A proline set within a helix marks this site on the antibiotic biosynthesis monooxygenase from Nitrososphaeria. Around it, hydrophobic side chains mingle with polar and charged ones. All the structures and binding outcomes described here are computed, not measured.

The target sequence is: MEKTNENSSFRVLATLEAKSESRQELMDFLVSLVIPARKEEGNISYDLYRSTQNPNEFLFDEVWRTKGDFDRHYDSLKSQNNRERVRGLLAKPLEINTYLRVTE

The starting design, a 73-residue minibinder, is: MSRAERILAEYERLERRFKRVVRRMRRRGLSREEILRRVEAEIERLRAEAKRAGRSTAAYDGSLLFSGQLFND

Predicted structure:
Amino acid sequence: MEKTNENSSFRVLATLEAKSESRQELMDFLVSLVIPARKEEGNISYDLYRSTQNPNEFLFDEVWRTKGDFDRHYDSLKSQNNRERVRGLLAKPLEINTYLRVTE
Amino acid sequence: MSRAERILAEYERLERRFKRVVRRMRRRGLSREEILRRVEAEIERLRAEAKRAGRSTAAYDGSLLFSGQLFND
């Protein structure tokens, strides 16, 4: 079995669902993360999407050179003073799923 | 200009402003810690001003400082 993850970039899909009354505040905050994240060492891409099926749902599609680069990014976010505020905007816990590319 | 575009533009304006400020403080010999303290204080003043004006405060959240980008030339 070939393990493509040894040579593949590290992809992260992070899903956030806002409380309805907090949708705009959550979206504004998530937007503010995009440019700084793209400038971090190891970031290949960092894009924010809003669901066409649930207007309160947002998705970050992130690609990092390594898992370690993502871990450093995520640890930095967790250390920010705004962590408690963001948690209060969410209807449910943040969901993070990670992937390694299978095709070229 | 969309709301998202305004927030990103505001972030970029803040970044440019504070890169210049940081460069001047470094030339004066201030430490990284002291520079960050002063920058954070000024960002908090600007956030409060935006809030009083009814503008989004998102660009002023901690993301400006957590990336370390203010010290890049």

The binder meets the target with its first and third helices. On the first, Ala4, Ile7, Leu8 and Tyr11 cover a hydrophobic strip formed by the target's Val31, Ile35 and Pro36, while Arg3 and Glu15 form salt bridges with target Asp28 and Lys39. The third helix also touches that proline and reaches the target's Phe29 and Arg85. Each trial makes replacements in the template, meaning the best binder so far.

Trial 1 makes R3S+E12S in the first helix. Binder Arg3 lies against target Gln24 and pairs with Asp28, while binder Glu12 rests on target Ile35. The variant is predicted to be a far worse binder than the template, and it has no reliable placement on the target. Short serines probably cannot supply the lost packing and charge pairing, though neither replacement can be blamed alone.

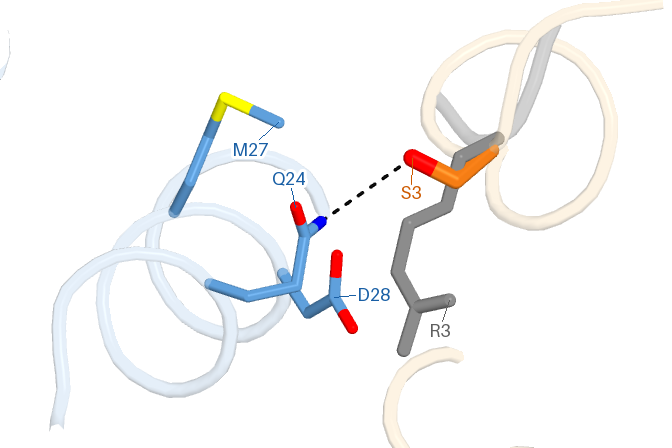
R3S is shown with the old side chain in gray, the new one in orange, and target Gln24, Met27 and Asp28 in blue. In every panel, a dashed line is a polar contact in that particular model; only those that persist from model to model count as bonds in the text.

Trial 2 makes E12F+G62N, changing the glutamate on target Ile35 and a third-helix glycine that grazes target Gln80. Our model estimates that the pair greatly diminishes binding. No dependable complex emerges. Both replacements add bulk, so crowding is possible, but there are no contacts to confirm it.

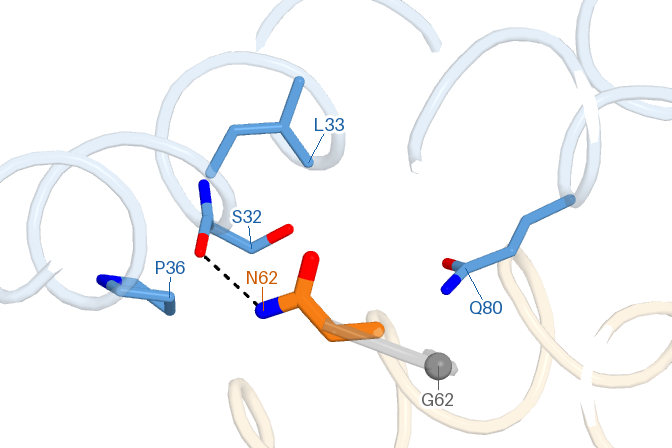
G62N is shown with target Ser32, Leu33, Pro36 and Gln80.

Trial 3 makes L8Y+D61N. Binder Leu8 touches target Val31 and Ile35, and binder Asp61 touches target Phe29 and forms a salt bridge with Arg85. The variant is predicted to be a much stronger binder and becomes the template. Tyr8 extends to target Val34, while Asn61 lies against Phe29 and Arg85 without the salt bridge. Binder Leu65 gains target Phe29 and Asn82, binder Phe66 trades target Gln80 for Leu33, and binder Glu12 leaves Ile35. Broader hydrophobic contact may explain the gain, which belongs to the pair.

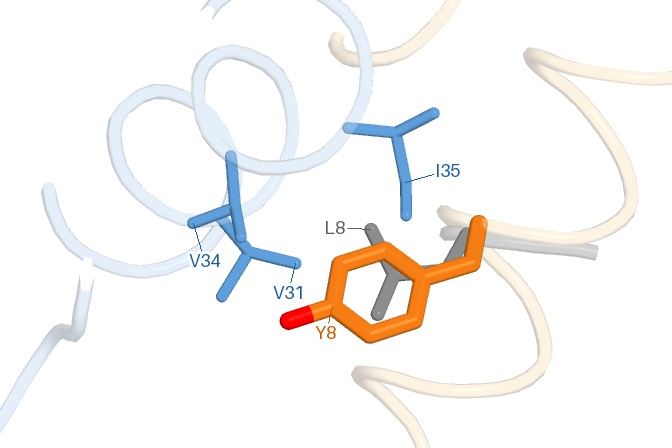
L8Y is shown with target Val31, Val34 and Ile35.

Trial 4 makes N61R+Q69K. Binder Asn61 sits against target Phe29 and Arg85, while binder Gln69 rests on target Pro36 and hydrogen-bonds to its backbone. Relative to the template, the variant is expected to bind far worse. Its position is uncertain, but a positive charge near Arg85 and the loss of glutamine's hydrogen bond are both plausible costs.

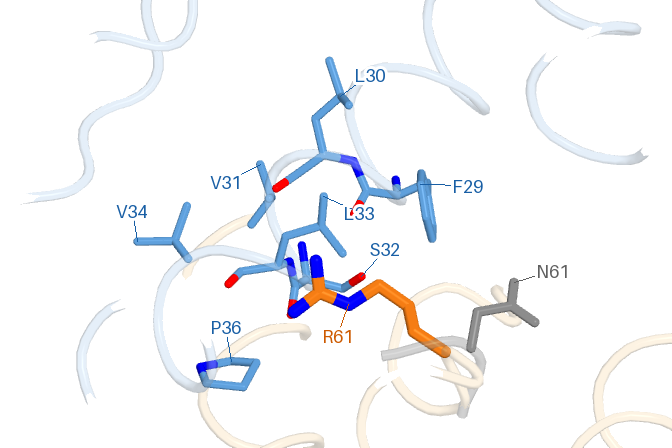
N61R is laid onto the earlier design's pose, near target Phe29, Ser32, Leu33 and Pro36.

Trial 5 makes Y8Q, replacing the ring that covers target Val31, Val34 and Ile35. The modelled variant is a worse binder than the template. Gln8 keeps Val31 and Ile35 but misses Val34, and the binder shifts. Some contacts appear, including a hydrogen bond from binder Asn61 to target Ser32, but Asn61 leaves target Arg85 and binder Leu65 leaves target Phe29 and Asn82. The cost may lie in this disturbance of the third helix.

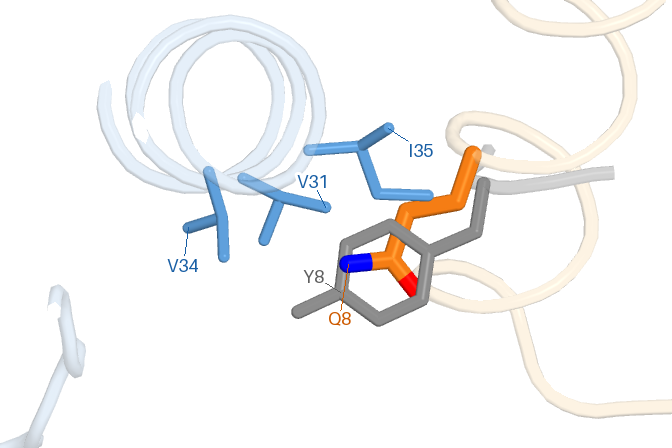
Y8Q is shown with target Val31, Val34 and Ile35.

Trial 6 makes N61E+G62A, changing the asparagine on target Phe29 and Arg85 and the glycine that now brushes target Ser32. Our model estimates that the pair boosts binding, and both replacements join Tyr8 in the template. Glu61 keeps the packing and restores the salt bridge to Arg85, while Ala62 settles against Ser32. Alanine also favors a helix more than glycine does, so either replacement could contribute.

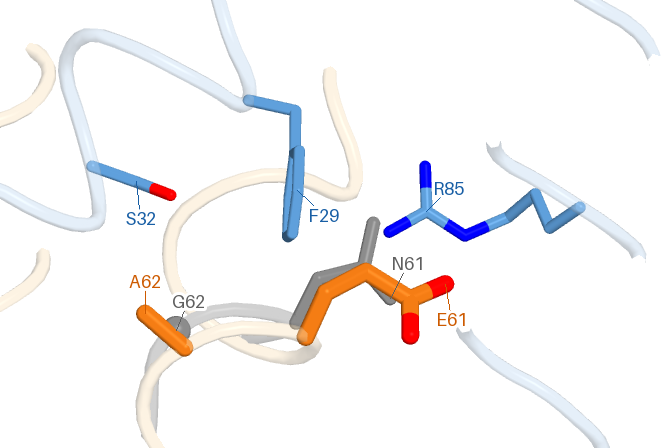
N61E+G62A is shown with target Phe29, Ser32 and Arg85.

Trial 7 makes Y8Q on this new template, where the tyrosine still covers target Val31, Val34 and Ile35. The variant is predicted to be a stronger binder, and Gln8 is carried forward. It again keeps only Val31 and Ile35, but now the binder stays in place, perhaps steadied by Glu61 and Ala62. The contacts do not explain why glutamine is better here. Comparison with trial 5 shows that one replacement can have opposite effects in different templates.

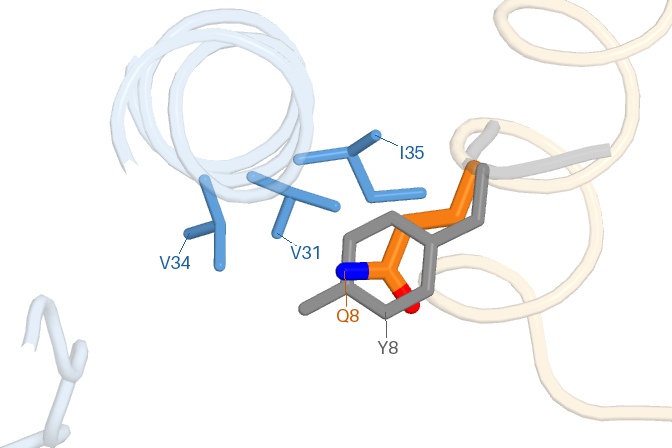
Y8Q is shown beside target Val31, Val34 and Ile35.

Trial 8 makes A58R+E61D. Binder Ala58 touches target Asp28 and hydrogen-bonds through its backbone to target Ser32, while binder Glu61 engages target Phe29 and Arg85. Relative to the template, the pair is expected to bind far worse. Arg58 pairs with target Glu25 and touches Asp28 and Phe29, but approaches the like charge of Arg85. Asp61 keeps only its salt bridge. Binder Ser56 loses a hydrogen bond to Asp28, and binder Leu65 leaves target Phe29 and Asn82. The new charge pair apparently cannot repay this disruption.

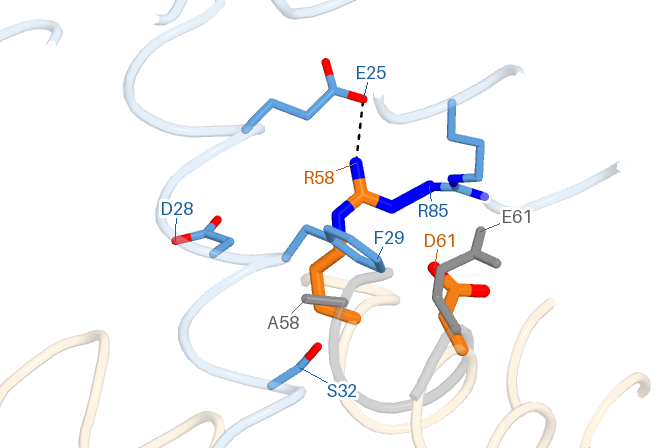
A58R+E61D is shown with target Glu25, Asp28, Phe29, Ser32 and Arg85.

Trial 9 makes E12K+E61L, replacing the glutamate on target Ile35 and the one on target Phe29 and Arg85. The computed variant is a far worse binder than the template and finds no convincing position. Leucine cannot form the salt bridge, although Asn61 managed without it, so lost polarity or the charge reversal at binder position 12 may also matter.

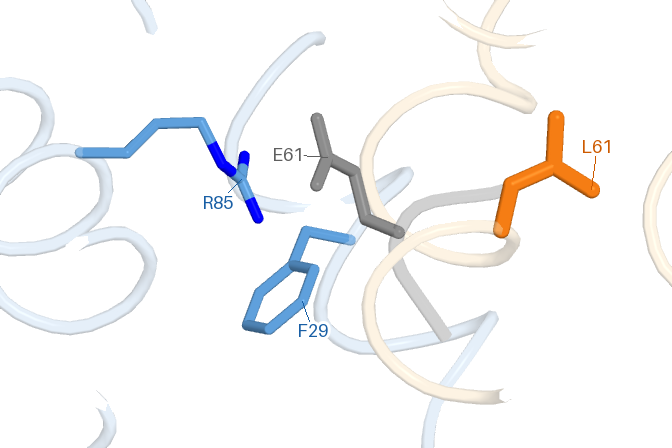
E61L is laid onto the earlier design's pose, beside target Phe29 and Arg85.

Trial 10 makes Q8L+Q69N, changing the glutamines that touch target Val31 and Ile35, and target Pro36, respectively. Our model estimates that this sharply diminishes binding. Leu8 keeps the same partners, while Asn69 retains the backbone hydrogen bond but no longer rests on the proline. Despite new contacts with target Lys39 and His73, binder Ser56 loses target Asp28 and binder Glu61 loses target Phe29. The shorter amide may pull the third helix out of place, but its effect is not isolated.

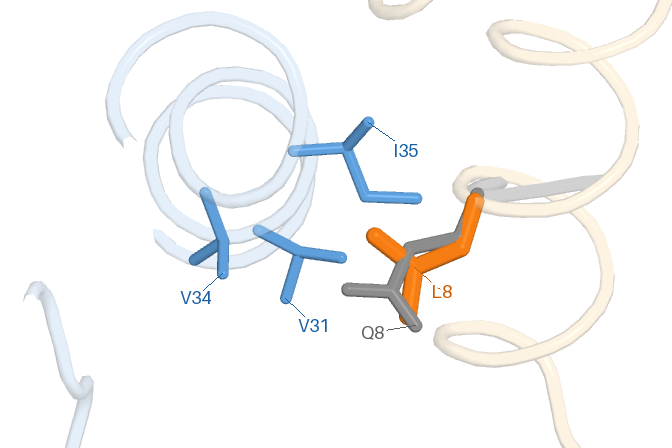
Q8L is shown with target Val31, Val34 and Ile35.

Trial 11 makes I7H+Q8V. Binder Ile7 nestles among target Asp28, Val31 and Ser32, and binder Gln8 meets Val31 and Ile35. The variant is predicted to be a much weaker binder, with no trustworthy arrangement on the target. Histidine is more polar than isoleucine, and valine is a poorer helix former than glutamine, so either could unsettle this stretch.

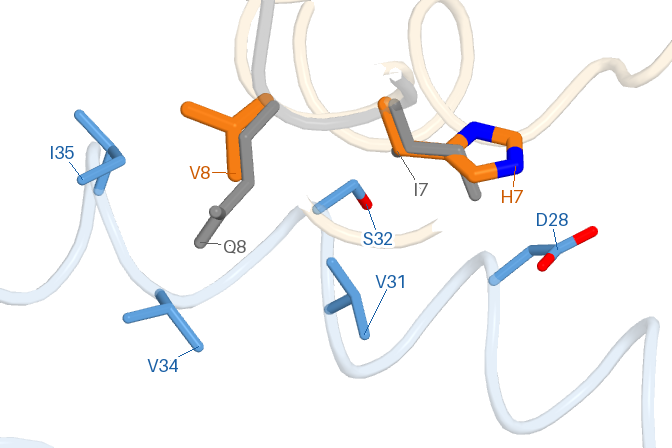
I7H+Q8V is shown with target Asp28, Val31, Ser32, Val34 and Ile35.

Trial 12 makes E61D alone, shortening the acid that meets target Phe29 and Arg85. Relative to the template, it is expected to bind about the same, so Glu61 stays. Asp61 keeps Phe29 and the salt bridge, giving up only the packing against Arg85. Either acid seems adequate, which points to A58R, alone or in combination, as the problem in trial 8.

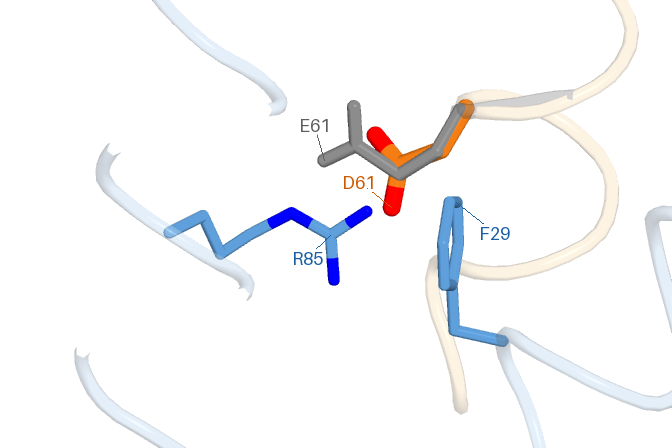
E61D is shown with target Phe29 and Arg85.

Trial 13 makes A59S at a third-helix alanine that only skims target Ser32. The modelled variant is about as good a binder as the template, which is retained. Ser59 is similarly marginal, and binder Leu65 adds a contact with target Leu77. Position 59 probably lies too far toward the edge for a hydroxyl to matter.

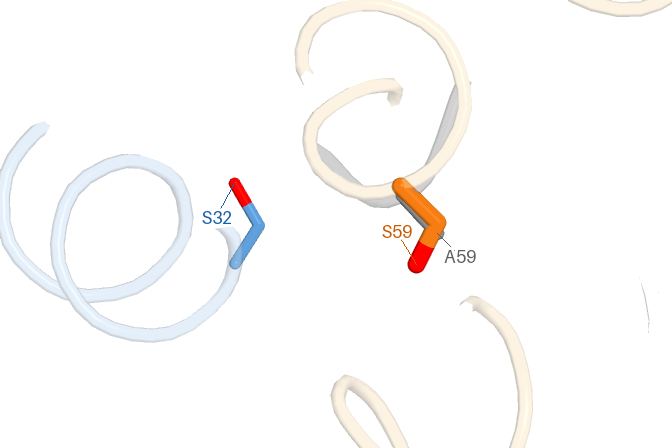
A59S is shown with target Ser32.

Trial 14 makes I7L, replacing the isoleucine among target Asp28, Val31 and Ser32. Our model estimates that binding is essentially unchanged, and Ile7 stays. Leu7 holds Asp28 and Val31 but loses Ser32, as does the backbone of binder Ala58. A hydrophobic side chain of the same size appears sufficient.

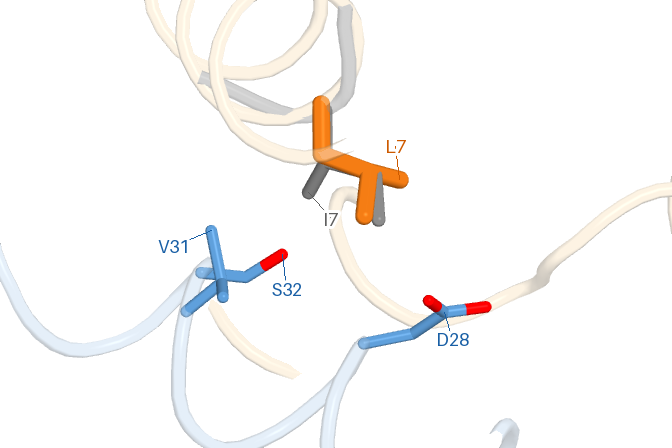
I7L is shown with target Asp28, Val31 and Ser32.

Trial 15 makes F66W. Binder Phe66 occupies a pocket lined by target Leu33, Pro36, Ala37, Glu40 and Leu77. The variant is predicted to be a weaker binder than the template. Trp66 keeps those neighbors and adds a hydrogen bond to Glu40, but binder Glu61 loses its packing against target Phe29 and Arg85. The larger ring may gain its bond at the expense of fit farther along the helix.

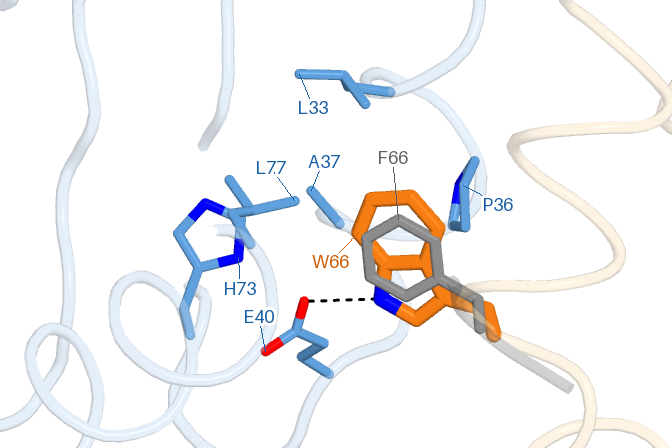
F66W is shown with target Leu33, Pro36, Ala37, Glu40, His73 and Leu77.

Trial 16 makes L65F+Q69D, changing the leucine on target Phe29 and Asn82 and the glutamine on target Pro36. Relative to the template, the pair is expected to bind far worse. Phe65 keeps Asn82 but exchanges Phe29 for target Ser76 and Leu77, while binder Phe66 loses target Glu40 and Leu77. Asp69 makes no lasting contact. The rings may compete for space, and a charged aspartate cannot donate glutamine's hydrogen bond.

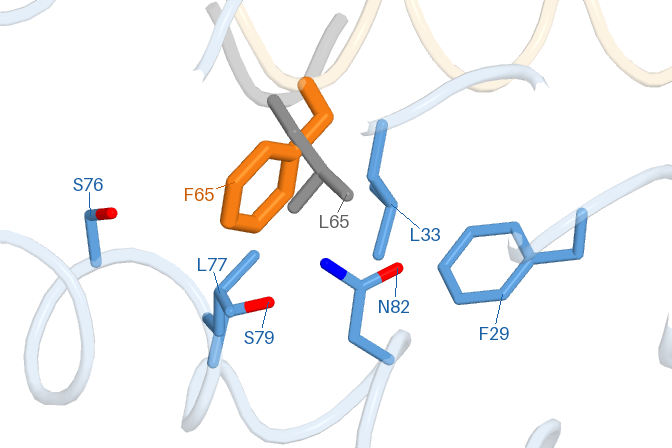
L65F is shown with target Phe29, Ser76, Leu77 and Asn82.

Trial 17 makes A62D+F66Y, replacing the alanine against target Ser32 and the phenylalanine in the pocket by target Leu33 and Leu77. The computed variant is a far worse binder than the template. The binder moves, Asp62 hydrogen-bonds to target Ser79, and Tyr66 has no stable partner. Binder Leu65 loses its packing and Gln69 its hydrogen bond. Added bulk and polarity in closely fitted positions probably displace the helix.

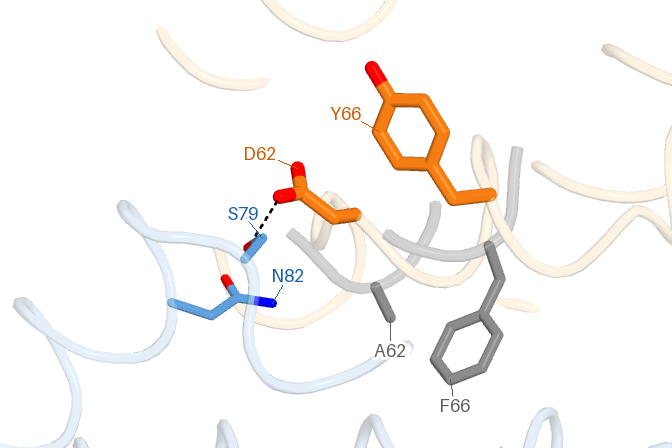
A62D+F66Y is shown with target Ser79 and Asn82, with the old binder laid onto the new pose.

Trial 18 makes Q8D+Y11L. Binder Gln8 touches target Val31 and Ile35, and binder Tyr11 covers target Ile35 and Pro36. Our model estimates that the pair greatly diminishes binding, leaving no well-defined complex. A charge against the hydrophobic strip and the loss of a broad ring are both possible causes.

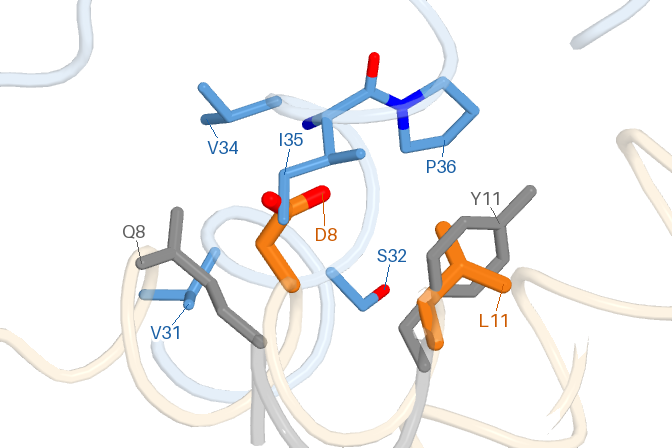
Q8D+Y11L is laid onto the earlier design's pose, near target Val31, Ile35 and Pro36.

The best design overall is the template from trial 7. It carries L8Q+D61E+G62A relative to the starting design and is predicted to bind far better, with a confidently modelled interface.

Its sequence is: MSRAERIQAEYERLERRFKRVVRRMRRRGLSREEILRRVEAEIERLRAEAKRAGRSTAAYEASLLFSGQLFND

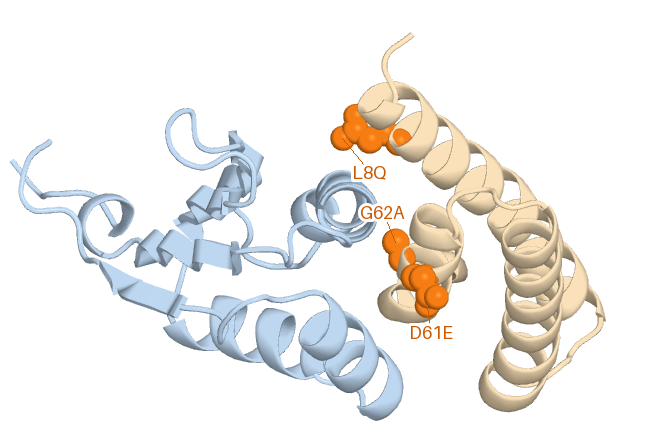
The whole final complex shows the target in pale blue and the binder in pale orange, with side chains that differ from the start as orange spheres.

The predictions favor a first helix that covers the target's Val31, Ile35 and Pro36, using alanine at binder position 4, isoleucine or leucine at 7, and tyrosine at 11. The best design also retains Glu12 on that strip and flanks it with Arg3 and Glu15, paired with target Asp28 and Lys39. Binder position 8 depends on context, with glutamine preferred to tyrosine once Glu61 and Ala62 are present.

On the third helix, the predictions favor small residues at 58 and 62 near target Asp28 and Ser32, either acid at 61 facing target Arg85, and leucine at 65 against target Phe29. Phenylalanine at 66 suits the pocket better than tryptophan, and glutamine at 69 both covers target Pro36 and hydrogen-bonds to its backbone. Though mostly drawn from paired replacements, the predictions argue against positive charge near Arg85, acids at binder positions 8, 62 or 69, and extra bulk that gains a local contact while loosening the rest of the helix.